How does an antibody grip a surface that offers small nonpolar patches, glycine-rich backbone and scattered charges side by side? Covering carbon sheds water favorably, but every polar group buried along with it needs a new partner. That is the problem at this site on a bacterial Nudix hydrolase domain-containing protein.

Target: MTPRVSCVFVCHDGGGEILLAKRSVRARDEPGTWDTGAGALEFGETFEQAVTREVGEEYGTAAHAIELLGVRNVLRPGSHWVALVFSVRVERAAVVNGEPHKFDELGWFRLDALPHPLHSQLPASLALLSRPAQG

Starting antibody Fv: VH: DVQLVESGGGLVQPGGSRKLSCAASGFDISSYFMHWVRQAPEKGLEWVAYINRYTDEKYYADTVKGRFTISRDNPKNTLFLQMTSLRSEDTAMYYCARASLKDFLLGFYMDVWGAGTTVTVSS VL: DIQLTQSPASLAVSLGQRVTISCRASESLLRRGNNYLQWYQQKPGQPPKLLIYAASNLASGVPARFSGSGSGTDFSLNIHPVEEDDIAMYFCQQNLKWPLTFGGGTKLEIK

Predicted structure:
Amino acid sequence: MTPRVSCVFVCHDGGGEILLAKRSVRARDEPGTWDTGAGALEFGETFEQAVTREVGEEYGTAAHAIELLGVRNVLRPGSHWVALVFSVRVERAAVVNGEPHKFDELGWFRLDALPHPLHSQLPASLALLSRPAQG
Amino acid sequence: DVQLVESGGGLVQPGGSRKLSCAASGFDISSYFMHWVRQAPEKGLEWVAYINRYTDEKYYADTVKGRFTISRDNPKNTLFLQMTSLRSEDTAMYYCARASLKDFLLGFYMDVWGAGTTVTVSS
Amino acid sequence: DIQLTQSPASLAVSLGQRVTISCRASESLLRRGNNYLQWYQQKPGQPPKLLIYAASNLASGVPARFSGSGSGTDFSLNIHPVEEDDIAMYFCQQNLKWPLTFGGGTKLEIK
Repeated sequence: MTPRVSCVFVCHDGGGEILLAKRSVRARDEPGTWDTGAGALEFGETFEQAVTREVGEEYGTAAHAIELLGVRNVLRPGSHWVALVFSVRVERAAVVNGEPHKFDELGWFRLDALPHPLHSQLPASLALLSRPAQG
Repeated sequence: DVQLVESGGGLVQPGGSRKLSCAASGFDISSYFMHWVRQAPEKGLEWVAYINRYTDEKYYADTVKGRFTISRDNPKNTLFLQMTSLRSEDTAMYYCARASLKDFLLGFYMDVWGAGTTVTVSS
Repeated sequence: DIQLTQSPASLAVSLGQRVTISCRASESLLRRGNNYLQWYQQKPGQPPKLLIYAASNLASGVPARFSGSGSGTDFSLNIHPVEEDDIAMYFCQQNLKWPLTFGGGTKLEIK
């Protein structure tokens, strides 16, 4: 009934590659597609706290240089999310699959050599990542 | 091998309209960010319009906003600029440009340019 | 809008000399450790050609006698040694914020 808030985090290595996860074949929505990490904002968290917690849960590592890229109003049948999209620097060597029941695989990709298939929402996050700021 | 060719320029009266085309070869425009940039006679470069590869989101310079529309036909590998309510200050060579994004940390940059097509707005 | 001010507006040098073209931005172009500034060359009667991206990275096929430097608000394009083929206009351009903007240009001539 009430819109929920999601923190979407595009993790990168500082060298131009982003971290994507292949959604489990058991996923309720879009199984087997590649996407960023995401998690619900919980009561009482700042955005940095939520992103740090979720990066830790999903990738087992610390989050650095957290930057809000934009906000998306996502309406789908039976759900309404306000998605806050962040870029996050992580240490590549420290990344592990912290949720093997949710993710079948992790991978590092350049934006000109993305894996397939992509989650339907990933292009919108990538558009926020690649654009100049509003002046 | 990679090439952009603009067409559709010419002489037009103030208040008139023109649709410029930019035919791409050697690459798919759907895979790149695309721009229009113009250059008035004996002047510098002015960015005009942009279309995002991922979502077709568009941005325009304030000088053309509301009068110009960027679009593309991916099956035909062609970029367009629809110009309306043309003014004498729109007189320029119009270039289409391809922008690459190899590393998002560096942003996109215009790595392939067409030869341009001239629009002259004169009574 | 981010304004880019180039200097000098024009210069003439002898073959083999060093040229330095300056570009000053009205606000810092530094974001996440990278500078959002490009340099383009435009020879007479030709479209612009990318020389340098992200302040200091040489574009593919560009001779090593071109180099870019600077950070924040102050940037330079260096040409050494200058060759006759370098007769052109040179433009800096920023891609940090909309609208994308270019410097006013620097005309290089050979004495």

All structures and effects here come from a prediction model and may differ from real binding. Residues are numbered sequentially along each chain; the antibody's carry a VH or VL label, and the rest belong to the target.

What happens if we combine VH Y54W, VH K102Y and VL R31H? VH Tyr54 lies against Pro123, Leu126 and Ala127, VH Lys102 has a backbone-mediated hydrogen bond with Arg110, and VL Arg31 forms a salt bridge with Glu67.

Prediction: Affinity is lower than in the starting design. The tryptophan adds Leu111, the tyrosine leans on Arg110 without the hydrogen bond, and the histidine trades Glu67 for Ala133. Lost polar pairings may outweigh the added surface, though no single change can be blamed.

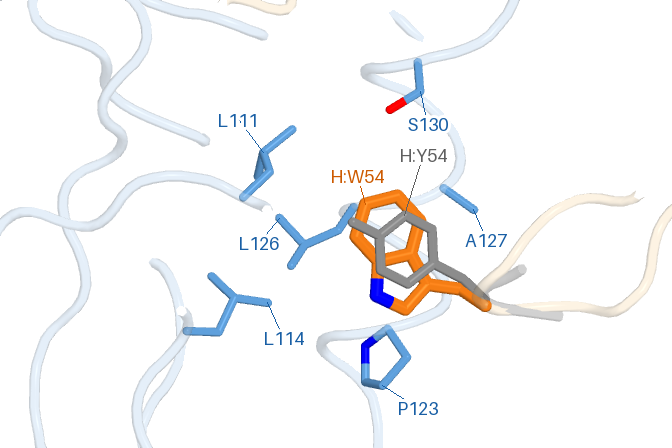
VH Y54W near Leu111, Pro123, Leu126 and Ala127, with the old side chain gray, the new one orange and target residues blue. Throughout, dashed lines are the polar contacts of just the one model drawn; the discussion ignores those that don't recur across predictions.

What about VH E57Y, in CDR-H2, where the glutamate pairs with Arg131?

Prediction: The complex is greatly destabilized, and the model finds no reliable arrangement. Tyrosine removes a complementary charge and adds bulk, and either might matter.

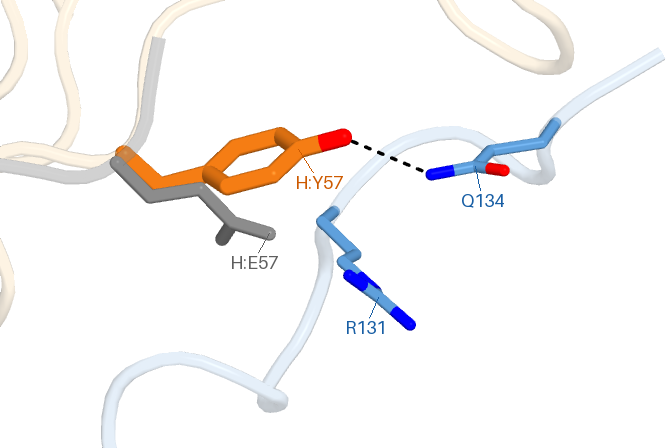
VH E57Y beside Arg131 and Gln134.

In CDR-H3, VH Asp103 rests against Gly16. What does VH D103S do?

Prediction: Binding is boosted, making this the best design so far. Serine only grazes Gly16, while VH Leu105 gains Gly15, VH Asn52 gains Ala127, and the Arg110 hydrogen bond goes. A small neutral group is probably easier to accommodate here than a carboxylate with no positive partner.

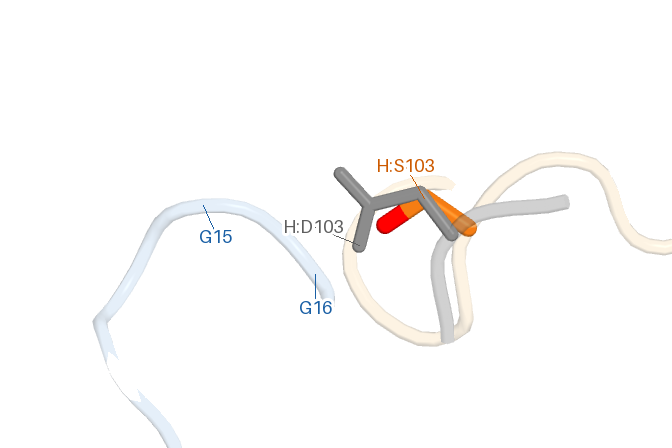
VH D103S beside Gly15 and Gly16.

Suppose we now make VH S103D, L105F and F108L together? The serine skims Gly16, the leucine covers Gly14 through Gly16, and the phenylalanine meets Pro132.

Prediction: Affinity is much lower. Aspartate finds no lasting partner, VH Phe105 keeps only Gly14, and VH Leu108 touches Ser130 and Pro132. Restoring the acid and uncovering the glycines could both contribute.

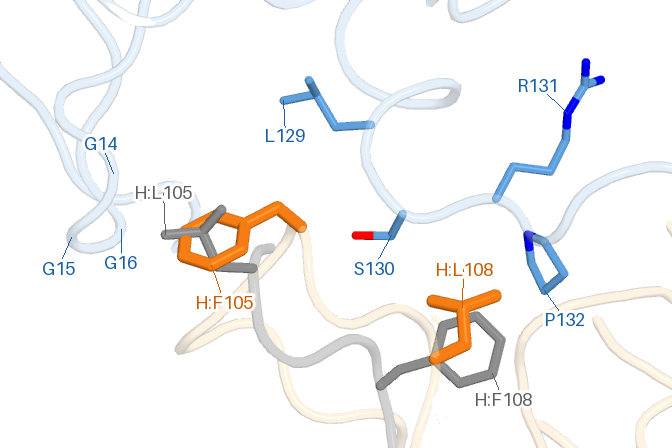
VH L105F and F108L near Gly14, Gly15, Gly16, Ser130 and Pro132.

In CDR-L3, VL Trp98 sits against Pro132. How does VL W98I fare?

Prediction: Binding is essentially unchanged, so tryptophan stays. Isoleucine keeps Pro132 and makes a backbone hydrogen bond with Ala133, and VH Tyr50 reaches Pro132. These gains may be offset as VH Glu57 loses its salt bridge and VH Tyr59 its hydrogen bonds to Arg131 and Gln134.

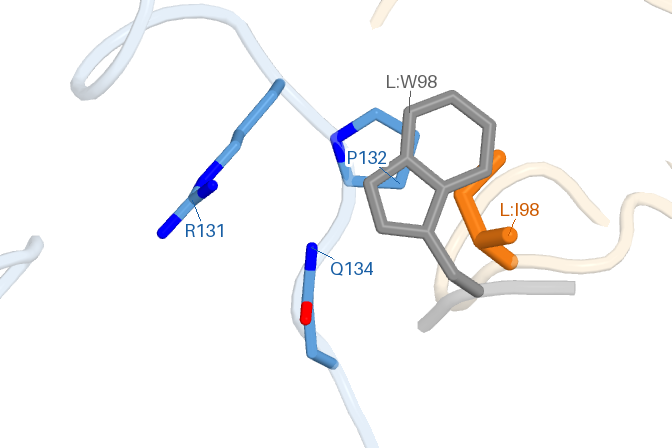
VL W98I beside Arg131, Pro132 and Gln134.

And if that same tryptophan on Pro132 undergoes VL W98L?

Prediction: The complex is stabilized, and leucine joins Ser103 of VH in the best design so far. The contacts gained and lost match isoleucine's, so they do not explain the difference. Perhaps branching farther from the backbone fits better. Notice that the Arg131 salt bridge proves dispensable here.

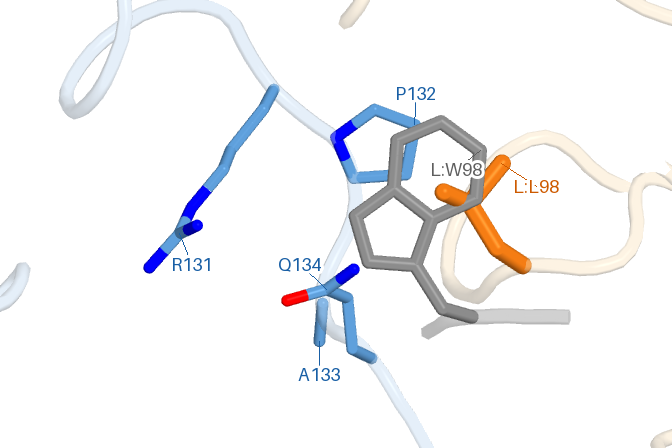
VL W98L beside Arg131, Pro132, Ala133 and Gln134.

What follows from VH Y54F, VH F104V and VL L96Q? VH Tyr54 now also hydrogen-bonds to the Leu111 backbone. VH Phe104 nestles among His12, Gly16, Ile18, Leu111 and Leu129, and VL Leu96 bonds with Ala133, backbone to backbone.

Prediction: Affinity is about the same, and the variant is set aside. VH Phe54 loses the hydrogen bond, while VL Gln96 preserves its own. Valine gives up Ile18 and Leu111, but new hydrogen bonds to the backbone of Gly16, Leu111 and Leu129 may compensate.

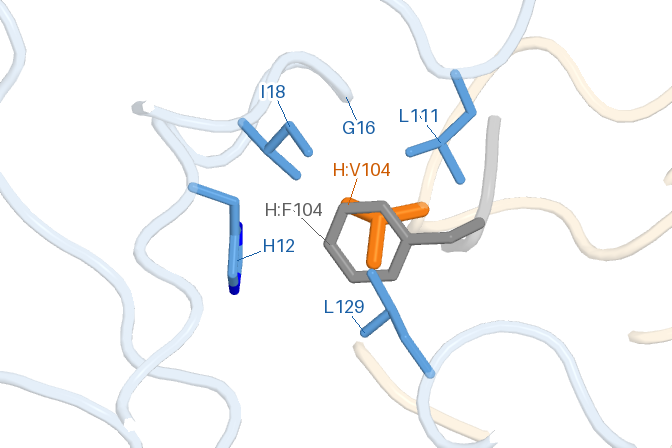
VH F104V among His12, Gly16, Ile18, Leu111 and Leu129.

How about VH Y54L, Y59W and S103E? VH Tyr54 spans Leu111 and the helix bearing Pro123, Leu126 and Ala127; VH Tyr59 brushes Arg131 and Gln134, and VH Ser103 brushes Gly16.

Prediction: Binding is sharply diminished. The antibody shifts, leucine retains only Pro123 and Leu126, tryptophan meets Gln134, and glutamate has no stable contact. Thinner helix coverage and another unpaired acid are plausible causes, though neither is isolated.

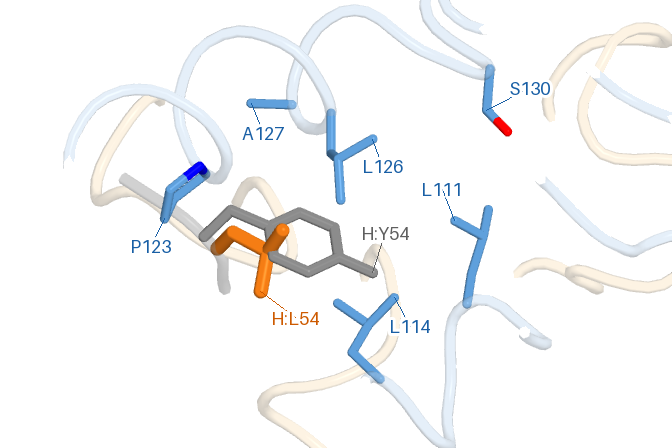
VH Y54L near Leu111, Pro123, Leu126 and Ala127.

Where do VH S103D, VL R32N and VL L98R take us? The serine borders Gly16, the arginine engages Glu67 and Ser87, and the leucine holds Pro132 and Ala133.

Prediction: Affinity is far lower, with no dependable placement of the antibody. The variant restores an acid, removes a salt-bridge partner and puts charge on a nonpolar contact; any of these could be costly.

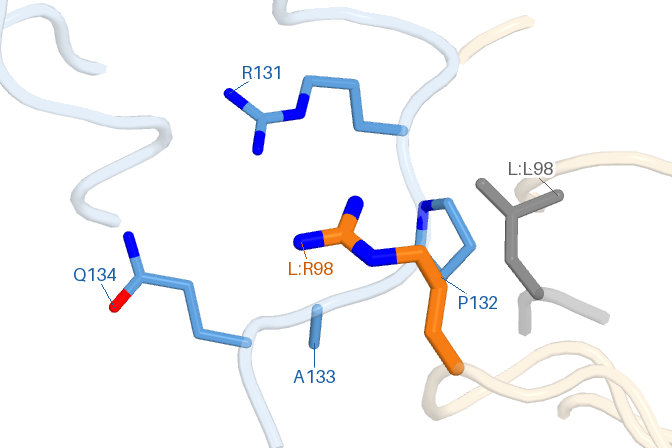
VL L98R near Arg131, Pro132, Ala133 and Gln134.

What does VH F104L do alone, replacing the ring that touches His12, Gly16, Ile18, Leu111 and Leu129?

Prediction: The complex is strongly destabilized. Leucine loses Gly16 and Ile18, and VH Leu105 slips off Gly15. It probably fills this patch poorly. Valine is smaller still, but its variant has other changes and extra backbone bonds, so size alone cannot be the rule.

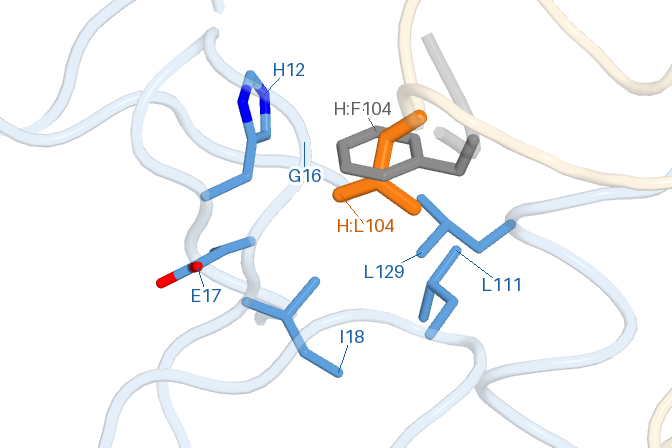
VH F104L among His12, Gly16, Ile18, Leu111 and Leu129.

And VH Y54F alone, where tyrosine covers the helix and hydrogen-bonds to Leu111?

Prediction: Binding holds level, and tyrosine stays for now. Phenylalanine keeps the helix contacts and touches Leu111 without the bond, suggesting that the hydroxyl adds little.

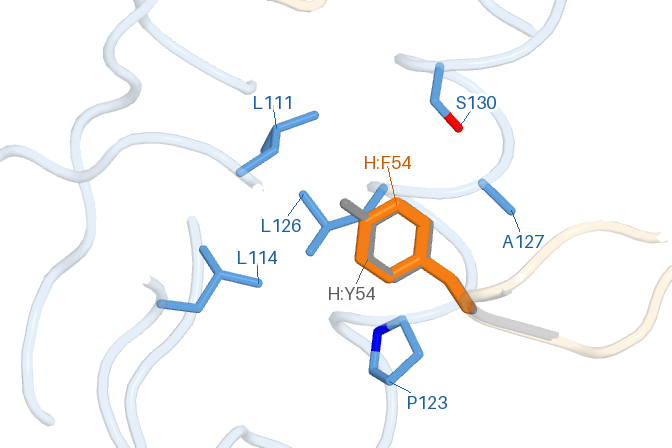
VH Y54F near Leu111, Pro123, Leu126 and Ala127.

In CDR-H1, VH Phe33 presses against Ser130. What comes of VH F33Y?

Prediction: Binding is diminished. Tyrosine replaces that packing with a hydrogen bond to Ser130, which may not repay the cost of stripping water from the hydroxyl.

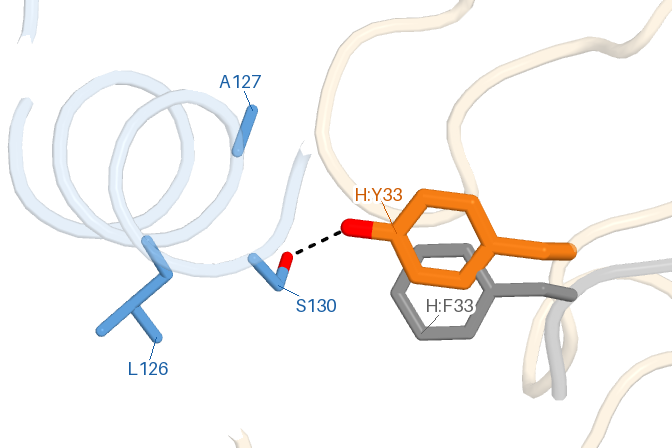
VH F33Y beside Leu126, Ala127 and Ser130.

VH Leu105 lies across Gly14 and Gly15. What is the effect of VH L105E?

Prediction: Affinity is lower. Glutamate hydrogen-bonds to His12 and keeps Gly14 but loses Gly15. The glycine loop seems to prefer a nonpolar cover to a charge.

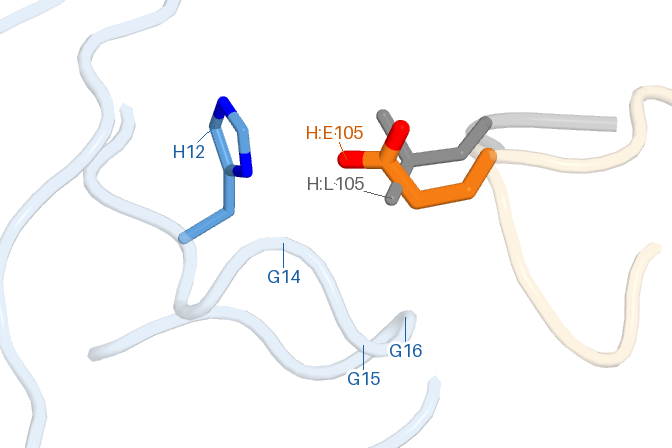
VH L105E beside His12, Gly14, Gly15 and Gly16.

What if we combine VH N52E, VH Y54F and VL L96Q? The asparagine contacts Ala127, the tyrosine bridges the helix and Leu111, and the leucine's backbone bonds with Ala133.

Prediction: Binding is boosted, and all three changes enter the best design so far. Glutamate hardly reaches Ala127, phenylalanine covers Leu111 and the helix, and glutamine keeps the backbone bond. VH Arg53 gains a hydrogen bond to the Leu111 backbone, though some packing elsewhere is lost. VH Y54F alone is neutral, but the other changes are never isolated, and the contacts leave the gain unexplained.

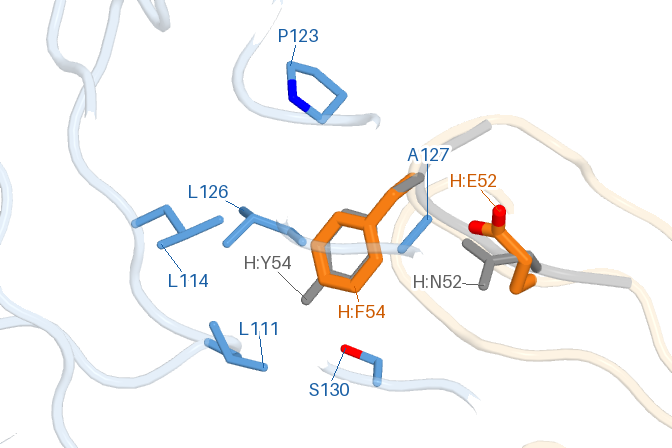
VH Y54F and N52E near Leu111, Pro123, Leu126 and Ala127.

VH Thr55 touches Pro123 and Ala124. How does VH T55V compare?

Prediction: The complex is greatly destabilized. Valine keeps only Pro123, and VH Phe54 loses Leu126 and Ala127. The two side chains are nearly the same shape, so threonine's hydroxyl may help position the loop.

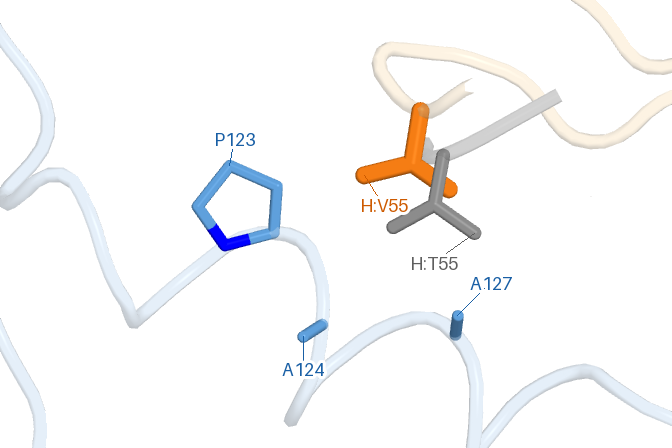
VH T55V beside Pro123, Ala124 and Ala127.

The best design overall carries VH N52E, Y54F and D103S with VL L96Q and W98L. Its modelled interface is confident, and its predicted affinity is much higher than at the start.

Final design: VH: DVQLVESGGGLVQPGGSRKLSCAASGFDISSYFMHWVRQAPEKGLEWVAYIERFTDEKYYADTVKGRFTISRDNPKNTLFLQMTSLRSEDTAMYYCARASLKSFLLGFYMDVWGAGTTVTVSS VL: DIQLTQSPASLAVSLGQRVTISCRASESLLRRGNNYLQWYQQKPGQPPKLLIYAASNLASGVPARFSGSGSGTDFSLNIHPVEEDDIAMYFCQQNQKLPLTFGGGTKLEIK

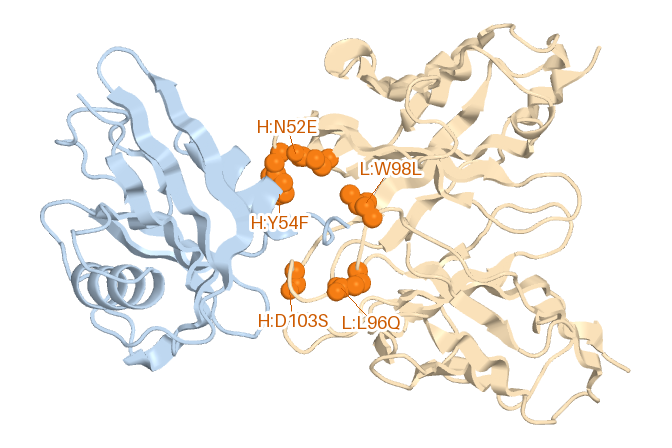
The whole final complex, with the target pale blue, the antibody pale orange and side chains that differ from the start as orange spheres.

So what does this target want? The predictions favor phenylalanine or tyrosine at VH 54 against the Pro123 helix, with threonine at VH 55. They favor phenylalanine at VH 33 on Ser130 and at VH 104 among His12, Ile18 and Leu129. Leucine suits VH 105 over the glycines and VL 98 on Pro132, while VH 103 does best with a small neutral serine. The best design also retains VL Arg31 and Arg32 opposite Glu67, and backbone bonds to Leu111 and Ala133. The predictions argue against acids beside the glycine loop, tyrosine at VH 57, and trading close packing for a hydrogen bond at VH 33 or 105.